The target is a DUF1918 domain-containing protein from Actinomycetes, possibly one domain of it: MKAHVGDFLVVKGTTTDQHEQHAEIIGVRAEDGSPPYEVRWLGNGHEATVYPGTDALVVSAAEHAHAAERERH

The starting binder is an antibody Fv: VH: EVQLVQSGAEVKKPGESLKISCKGSGYNFTDGFIGWVRQMPGKGLEWMGIIFLDDSDTRYSPSFQGQVTISADKSISTAYLQWSSLKASDTAMYYCARNGDNPYDIDTFAYWGQGTLVTVSS VL: QSVLTQPPSVSGAPGQRVTISCTGSSSNIGGVVIVHWYQQLPGTAPKLLIYGNNSRPSGVPDRFSGSKSGTSASLAITGLQSEDEADYYCQSFGNDDTLNVFGGGTKLTVL

Co-folded model of the target and the binder:
């Protein structure tokens, strides 16, 4: 998994009843963009250090904004 | 109510083995991690390591790598800290601690056990 | 190596404001660093006081606040009370790997 500051982390729930969690990546420690990441969770604005598992995706800010616009329909 | 209940105080001699426990209740035990923290008498808090409870991935502070074993038994919602051969310098209070409500946040210890005092003396 | 430096002690009179600093090396706190604070009352386990630099868990009074600037984080306690007499620790995720790092702790005395 590789990320840059300004990318978004999307974490899927463990069941169909759990909502996806979205976070802005605000810090990347490794030069190669590997985890862990400092993030800001969009749901509550809290900042934390996260080590994402296989249930997580990194998306660009453009892709994240594009997906959000499609959901408004 | 989320609770972490630790095993009772121990008085041991150098060279003896020991396994102390931390039982979680009031939440899904496999969501997140349990971390272990040492506090030597009159000293500050030291992070020892953590176990991620979904896959048992275990990580240690370099100071404790090879010195202790962290493990868990998910069937009874219990994490363990274990020594194969105690030293007098292992005399300390040992706390277990759990993640907050978001288990992906690996740096926050929101819930703490009451501590287990381990005394190692001849 | 990650090091978080705190003053060994601070003091204040009831009703006053005190601050406790937490300073990292340029390699720990010089970038984006998430700092958490814990209170340890005498004879008890630590308790999460502030997380994510400035967020309070439910049940923590708003006279406790956290902030961060550059390589330094600060815990502020206003309206100081005798029950605030405790040890206070800052904590962050350390450099390299998954290491967590605690500051050395600060003993708060209420005069």
């Amino acid at each position: 998994m590789k990320a840059h500051v300004g990318d978004f982390l999307v974490v899927k729930g463990t069941t169909t009843d759990q909502h996806e969690q979205h976070a802005e990546i605000i810090g990347v420690r490794a030069e190669d963009g590997s985890p862990p990441y400092e993030v800001r969770w969009l749901g509550n604005g809290h900042e934390a250090t996260v080590y994402p598992g296989t249930d997580a995706l990194v998306v660009s800010a453009a892709e994240h904004a594009h997906a959000a616009e499609r959901e408004r329909h | 109510e989320v609770q972490l209940v630790q095993s009772g105080a121990e008085v041991k001699k150098p060279g003896e083995s020991l396994k102390i426990s931390c039982k979680g209740s009031g939440y899904n035990f496999t969501d997140g991690f349990i971390g272990w923290v040492r506090q030597m008498p009159g000293k500050g808090l030291e992070w020892m390591g953590i176990i991620f409870l979904d896959d048992s991935d275990t990580r240690y502070s370099p100071s404790f790598q090879g010195q202790v074993t962290i493990s868990a038994d998910k069937s009874i919602s219990t994490a363990y800290l274990q020594w194969s051969s105690l030293k007098a310098s292992d005399t300390a209070m040992y706390y277990c601690a759990r993640n907050g409500d978001n288990p992906y946040d690996i740096d926050t210890f929101a819930y703490w056990g009451q501590g287990t005092l381990v005394t190692v003396s001849s | 190596q990650s090091v978080l430096t705190q003053p060994p002690s601070v003091s204040g009179a009831p009703g006053q404001r005190v601050t406790i600093s937490c300073t990292g090396s340029s390699s720990n706190i010089g970038g984006v660093v998430i700092v958490h604070w814990y209170q340890q009352l005498p004879g008890t386990a630590p308790k999460l006081l502030i997380y994510g630099n400035n967020s309070r868990p439910s049940g923590v009074p708003d006279r406790f606040s956290g902030s961060k600037s550059g390589t330094s984080a600060s815990l502020a306690i206003t309206g100081l009370q005798s029950e605030d007499e405790a040890d206070y620790y800052c904590q962050s995720f350390g450099n390299d790997d998954t290491l967590n790092v605690f500051g050395g702790g600060t003993k708060l005395t209420v005069l």

The site covers strands around target E38–W41 and H46–V50, plus loops carrying R29, P36 and Y51. Numbering runs sequentially along each chain, not by an antibody scheme. All structures and binding outcomes here are computed, not measured.

## Variant 1

Light-chain S55N replaces a CDR-L2 serine that only grazes target H46. With it in place, the target is predicted to be engaged better than by the starting design. The longer asparagine rests against H46, which probably explains the gain. This variant becomes the reference, the best design so far.

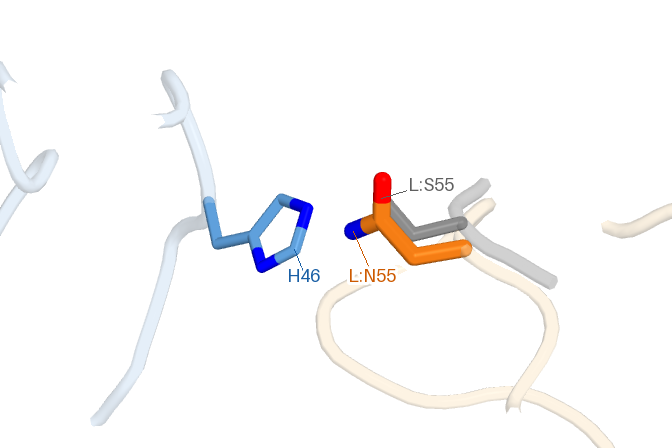
Light-chain S55N beside target H46, with the old side chain gray, the new one orange and target residues blue. Throughout, dashed lines are the polar contacts of just the one model drawn; the description keeps to bonds found in a majority of the models.

## Variant 2

Light-chain P57A and F93L come together. P57 has no stable target contact; F93, in CDR-L3, lies against target R29 and T49 and hydrogen-bonds to R29 through its backbone. The modelled interaction loses much strength against the reference. No reliable pose emerges, and this pair alone cannot separate the replacements.

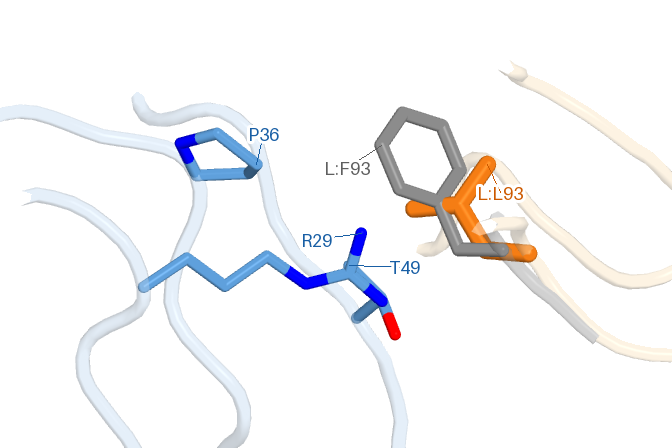
Light-chain F93L with target R29, P36 and T49.

## Variant 3

Light-chain F93L now stands alone, removing the ring against target R29 and T49. The variant is predicted to bind far less strongly, again without a dependable pose. F93L is thus enough for a large loss in this background, perhaps because leucine covers less surface.

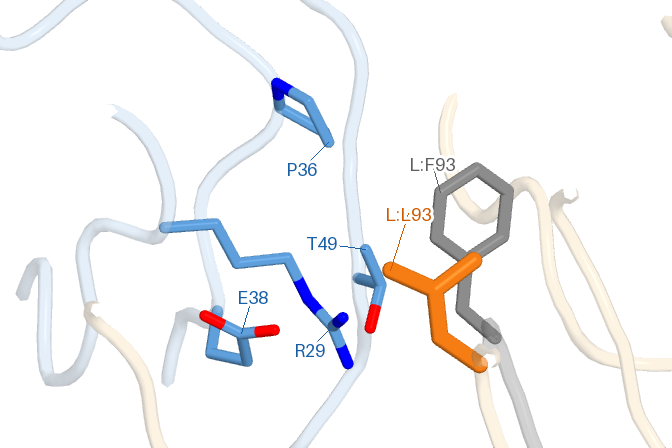
Light-chain F93L with target R29, P36, E38 and T49.

## Variant 4

Heavy-chain D107T joins light-chain F93L. Both old residues touch target T49: D107, in CDR-H3, hydrogen-bonds to its side chain and backbone and also contacts target A48. With both in place, the binder is predicted to outperform the reference, and both carry forward.

Heavy-chain T107 sits against target T49, and light-chain L93 against target R29, P36 and T49. The heavy chain gains contacts with target Y51 while losing some with Q21 and W41. Adding D107T reverses the effect of F93L alone, suggesting that the two positions fit around T49 jointly. D107T by itself is untested.

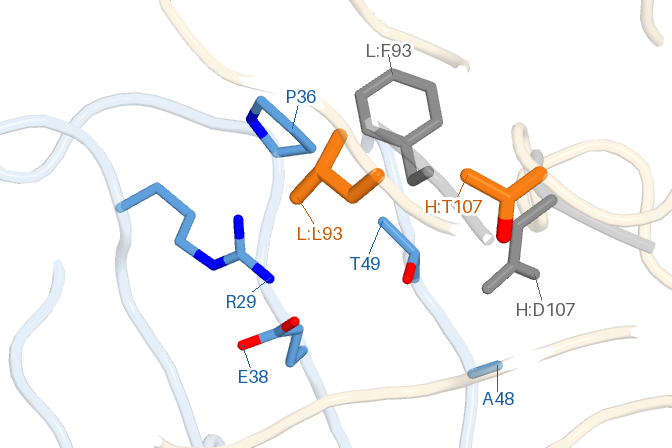
Light-chain F93L and heavy-chain D107T with target R29, P36, E38, A48 and T49.

## Variant 5

Light-chain G94W replaces a glycine that brushes target R29. Predicted engagement of the target is far worse than with the reference. The complex has no trustworthy pose; the loop may lack room for an indole or need glycine's flexibility.

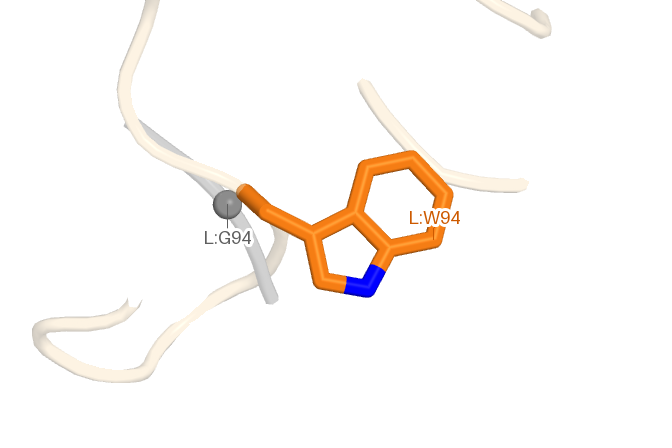
Light-chain G94W, with no target residue near enough to draw.

## Variant 6

Heavy-chain R59I accompanies light-chain N55Y. The old residues contact and hydrogen-bond to target Y51 and H46, respectively. The computed interaction loses strength against the reference. Both new side chains still touch those partners but lose the hydrogen bonds to them. A new bond from light-chain Y55 to the target G45 backbone apparently fails to compensate.

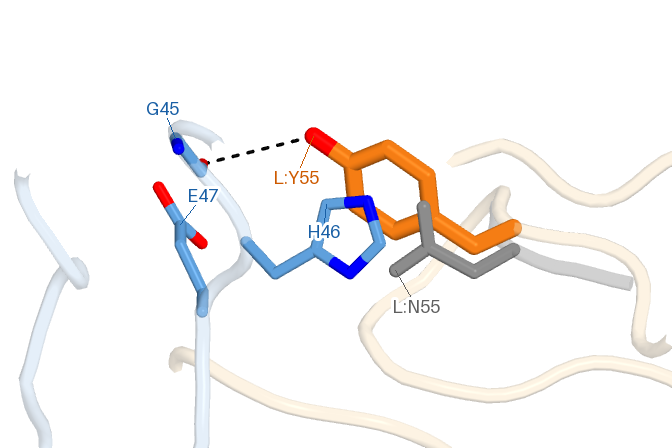
Light-chain N55Y with target G45, H46 and E47.

## Variant 7

Heavy-chain D105T and light-chain N28W alter marginal contacts, the first with target A48 and T49, the second with target R29. The variant is expected to bind far less strongly. Without a reliable pose, neither the cause nor the responsible replacement can be identified.

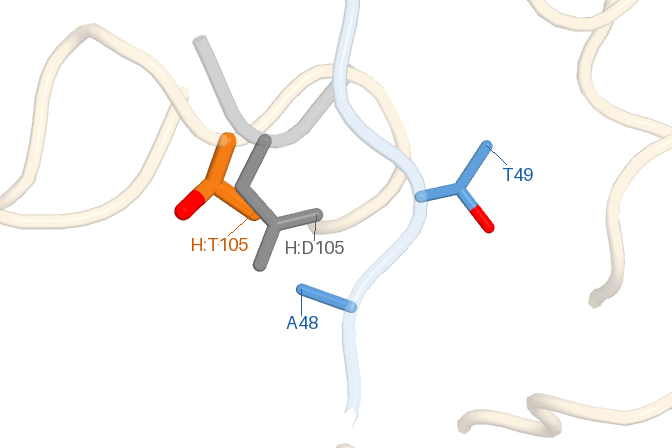
Heavy-chain D105T, laid onto the earlier design's pose, with target A48 and T49.

## Variant 8

Light-chain S27G and G94S both lie near target R29, which the S27 backbone hydrogen-bonds to and G94 only skims. With these in place, the binder is predicted to underperform the reference.

S94 gains a backbone bond to R29, but G27 loses steady contact. Heavy-chain F52 also leaves target Y51, and light-chain L99 leaves target P36. Moving a glycine between loops may shift how the binder sits.

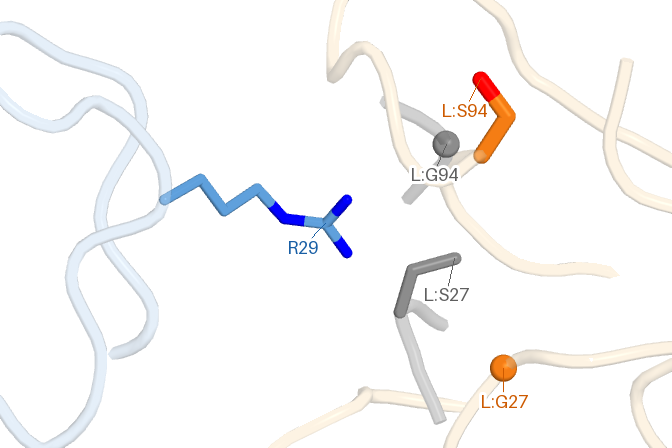
Light-chain G94S and S27G with target R29.

## Variant 9

Heavy-chain N102Y is paired with light-chain I34H. N102 hardly reaches target W41, while I34 lies across target E38, E47 and A48. The target is engaged far worse in the model than by the reference.

Y102 meets target W41 and H46 and hydrogen-bonds to target N44, while light-chain H34 bonds to E38 and E47. However, light-chain N53 loses its bond to target E47, and light-chain N55 loses its hold on H46. The new polar contacts seem to come at the expense of CDR-L2.

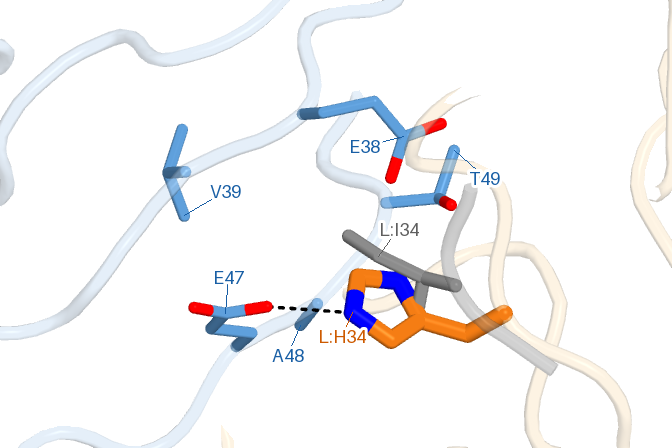
Light-chain I34H with target E38, V39, E47, A48 and T49.

## Variant 10

Heavy-chain F109Y comes with light-chain L99F. F109 has no lasting target contact, and L99 touches target P36. The predicted interaction gains strength over the reference, and both replacements carry forward.

Y109 still makes no steady contact. F99 now rests on target Y51, where heavy-chain F52 and R59 give up their packing. Aromatic contact with this tyrosine plausibly helps, though an indirect effect of Y109 cannot be excluded.

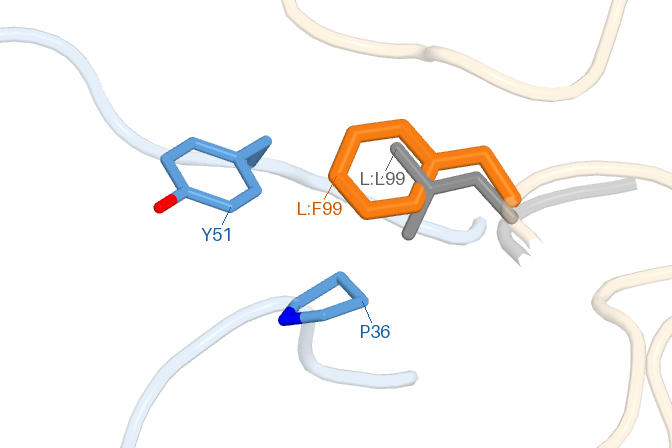
Light-chain L99F with target P36 and Y51.

## Variant 11

Light-chain N55H and L93Y replace the asparagine bonded to target H46 and the leucine against target R29, P36 and T49. By prediction, the variant binds less strongly. Both new residues keep those contacts, but heavy-chain I106 leaves target P36, and light-chain K68 loses its salt bridge to target E47. The bulkier rings may disturb the fit elsewhere.

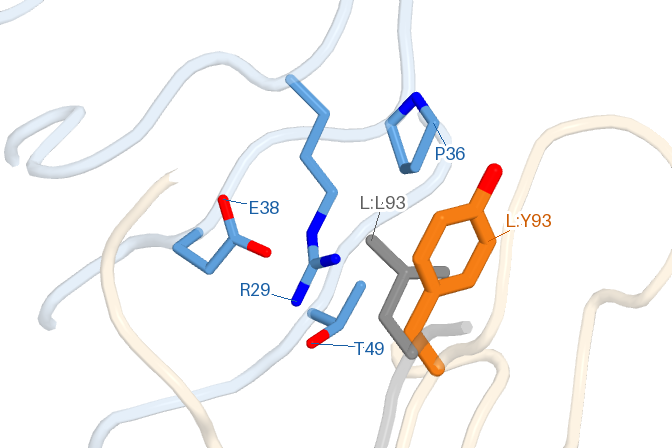
Light-chain L93Y with target R29, P36, E38 and T49.

## Variant 12

Light-chain I29T changes a residue grazing target V28, and light-chain N55S restores serine beside target H46. With this pair, the modelled binder underperforms the reference.

T29 touches target V5 and forms a backbone hydrogen bond with V28, while heavy-chain Y104 loses target G53. S55 still bonds to H46 but no longer lies against it. That loss may matter, as variant 1 suggests, but it is not isolated here.

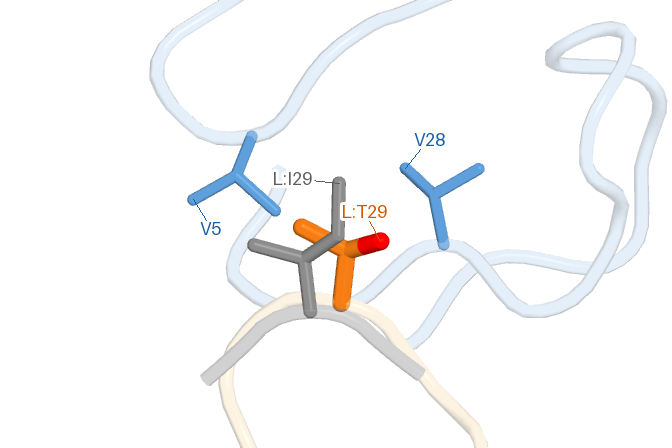
Light-chain I29T with target V5 and V28.

## Variant 13

Heavy-chain F33L and light-chain V33L change CDR-H1 and CDR-L1 residues with no persistent target contact. With them in place, the target is predicted to be engaged better than by the reference, and both carry forward.

Neither leucine makes steady contact, yet heavy-chain F52, N102 and Y104 gain packing against target Y51, W41 and V50, respectively. One or both replacements may help position the contacting loops.

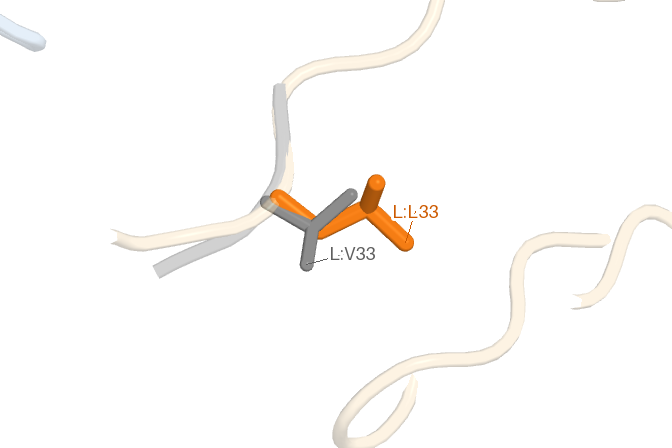
Light-chain V33L, with no target residue close enough to show.

## Variant 14

Light-chain I29Q replaces a residue that just brushes target R29. The computed interaction roughly keeps the strength of the reference, which stays unchanged. Glutamine only grazes target V28 and R29, so this exchange probably matters little to the interface.

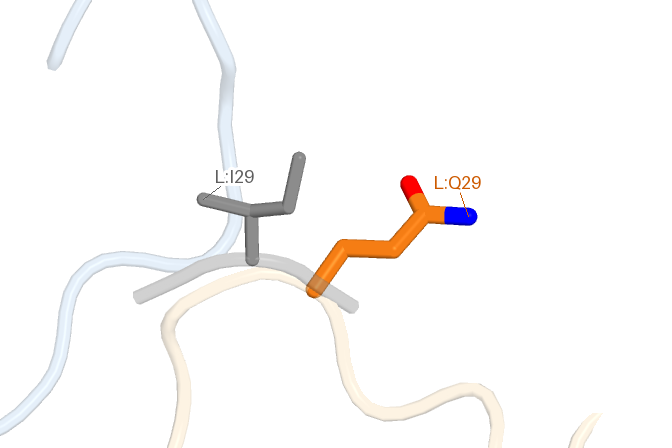
Light-chain I29Q, with no target residue within drawing range.

## Variant 15

Heavy-chain D105T is combined with light-chain N55I. D105 lightly touches target A48, T49 and V50; N55 contacts and hydrogen-bonds to target H46. The variant is predicted to bind far less strongly, and no credible pose results. Isoleucine cannot form a side-chain hydrogen bond, and D105T also appears in variant 7, so either could be responsible.

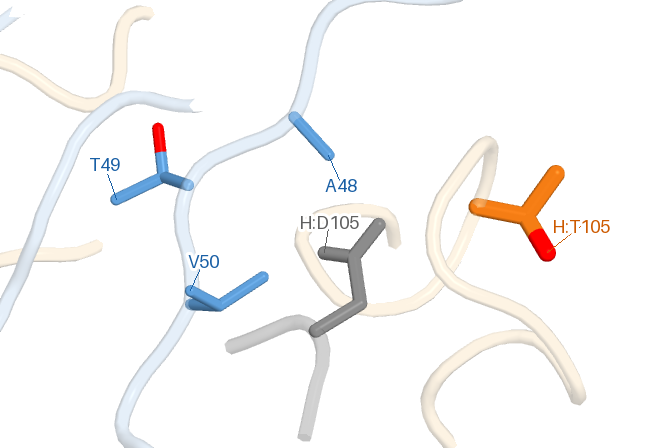
Heavy-chain D105T, laid onto the earlier design's pose, with target A48, T49 and V50.

## Variant 16

Heavy-chain Y104S and D105R change adjacent CDR-H3 residues. Y104 covers target V11, V50, P52 and G53 and bonds backbone to backbone with target Y51, while D105 skims target A48–V50. With both in place, the binder is expected to fall far short of the reference.

S104 merely grazes target D55. R105 takes over the Y51 backbone bond, and heavy-chain I106 loses its own with target T49. Losing the ring, adding a long cation, or both, appear to shift the loop along the target.

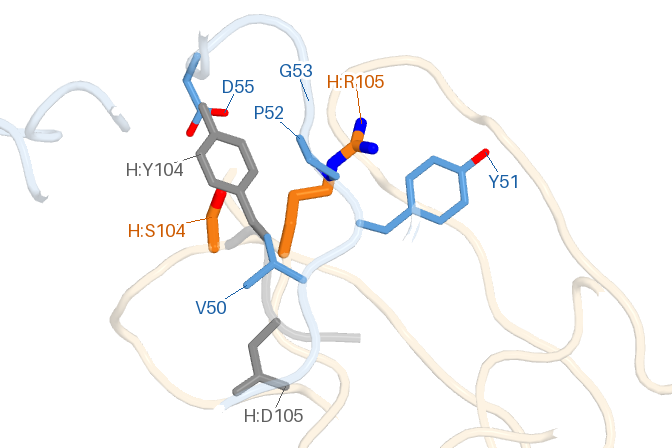
Heavy-chain Y104S and D105R, with the old binder laid onto the new pose, beside target V50, Y51, P52, G53 and D55.

## Final design

Variant 13 is the best overall, with predicted binding far better than the start. It carries heavy-chain F33L, D107T and F109Y, and light-chain V33L, S55N, F93L and L99F.

Its sequence is: VH: EVQLVQSGAEVKKPGESLKISCKGSGYNFTDGLIGWVRQMPGKGLEWMGIIFLDDSDTRYSPSFQGQVTISADKSISTAYLQWSSLKASDTAMYYCARNGDNPYDITTYAYWGQGTLVTVSS VL: QSVLTQPPSVSGAPGQRVTISCTGSSSNIGGVLIVHWYQQLPGTAPKLLIYGNNNRPSGVPDRFSGSKSGTSASLAITGLQSEDEADYYCQSLGNDDTFNVFGGGTKLTVL

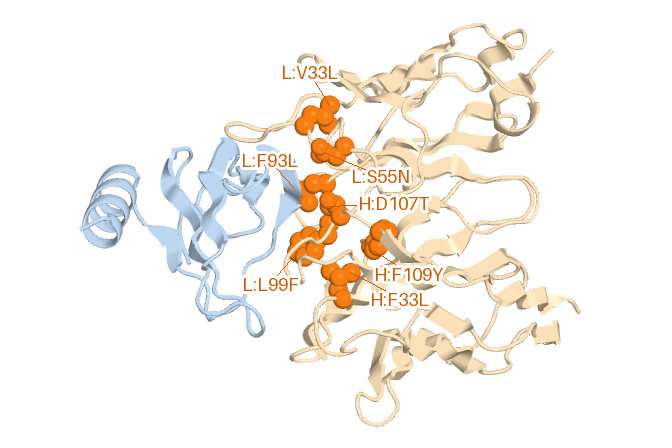
The final complex, with the target pale blue, the binder pale orange and side chains that differ from the start as orange spheres.

## What the target wants

The predictions favor a CDR-H3 whose backbone pairs with target Y51 and T49, through aromatic heavy-chain Y104 and hydrophobic I106. Around target T49, they favor compact heavy-chain T107 together with aliphatic light-chain L93. Target Y51 takes aromatic neighbors, heavy-chain F52 and light-chain F99, plus a hydrogen bond from heavy-chain R59.

Target H46 and E47 suit polar light-chain partners: N55 for the histidine, and N53 and positively charged K68 for the glutamate. Nearby, nonpolar light-chain V32 and I34 lie against target E38.

The predictions disfavor light-chain L93 alongside heavy-chain D107, and tryptophan at light-chain 94. Replacing heavy-chain R59, N102, Y104 or D105, or light-chain I34 or N55, also looks risky, though that evidence comes mostly from paired replacements. New hydrogen bonds appear to be a poor trade when they displace existing contacts.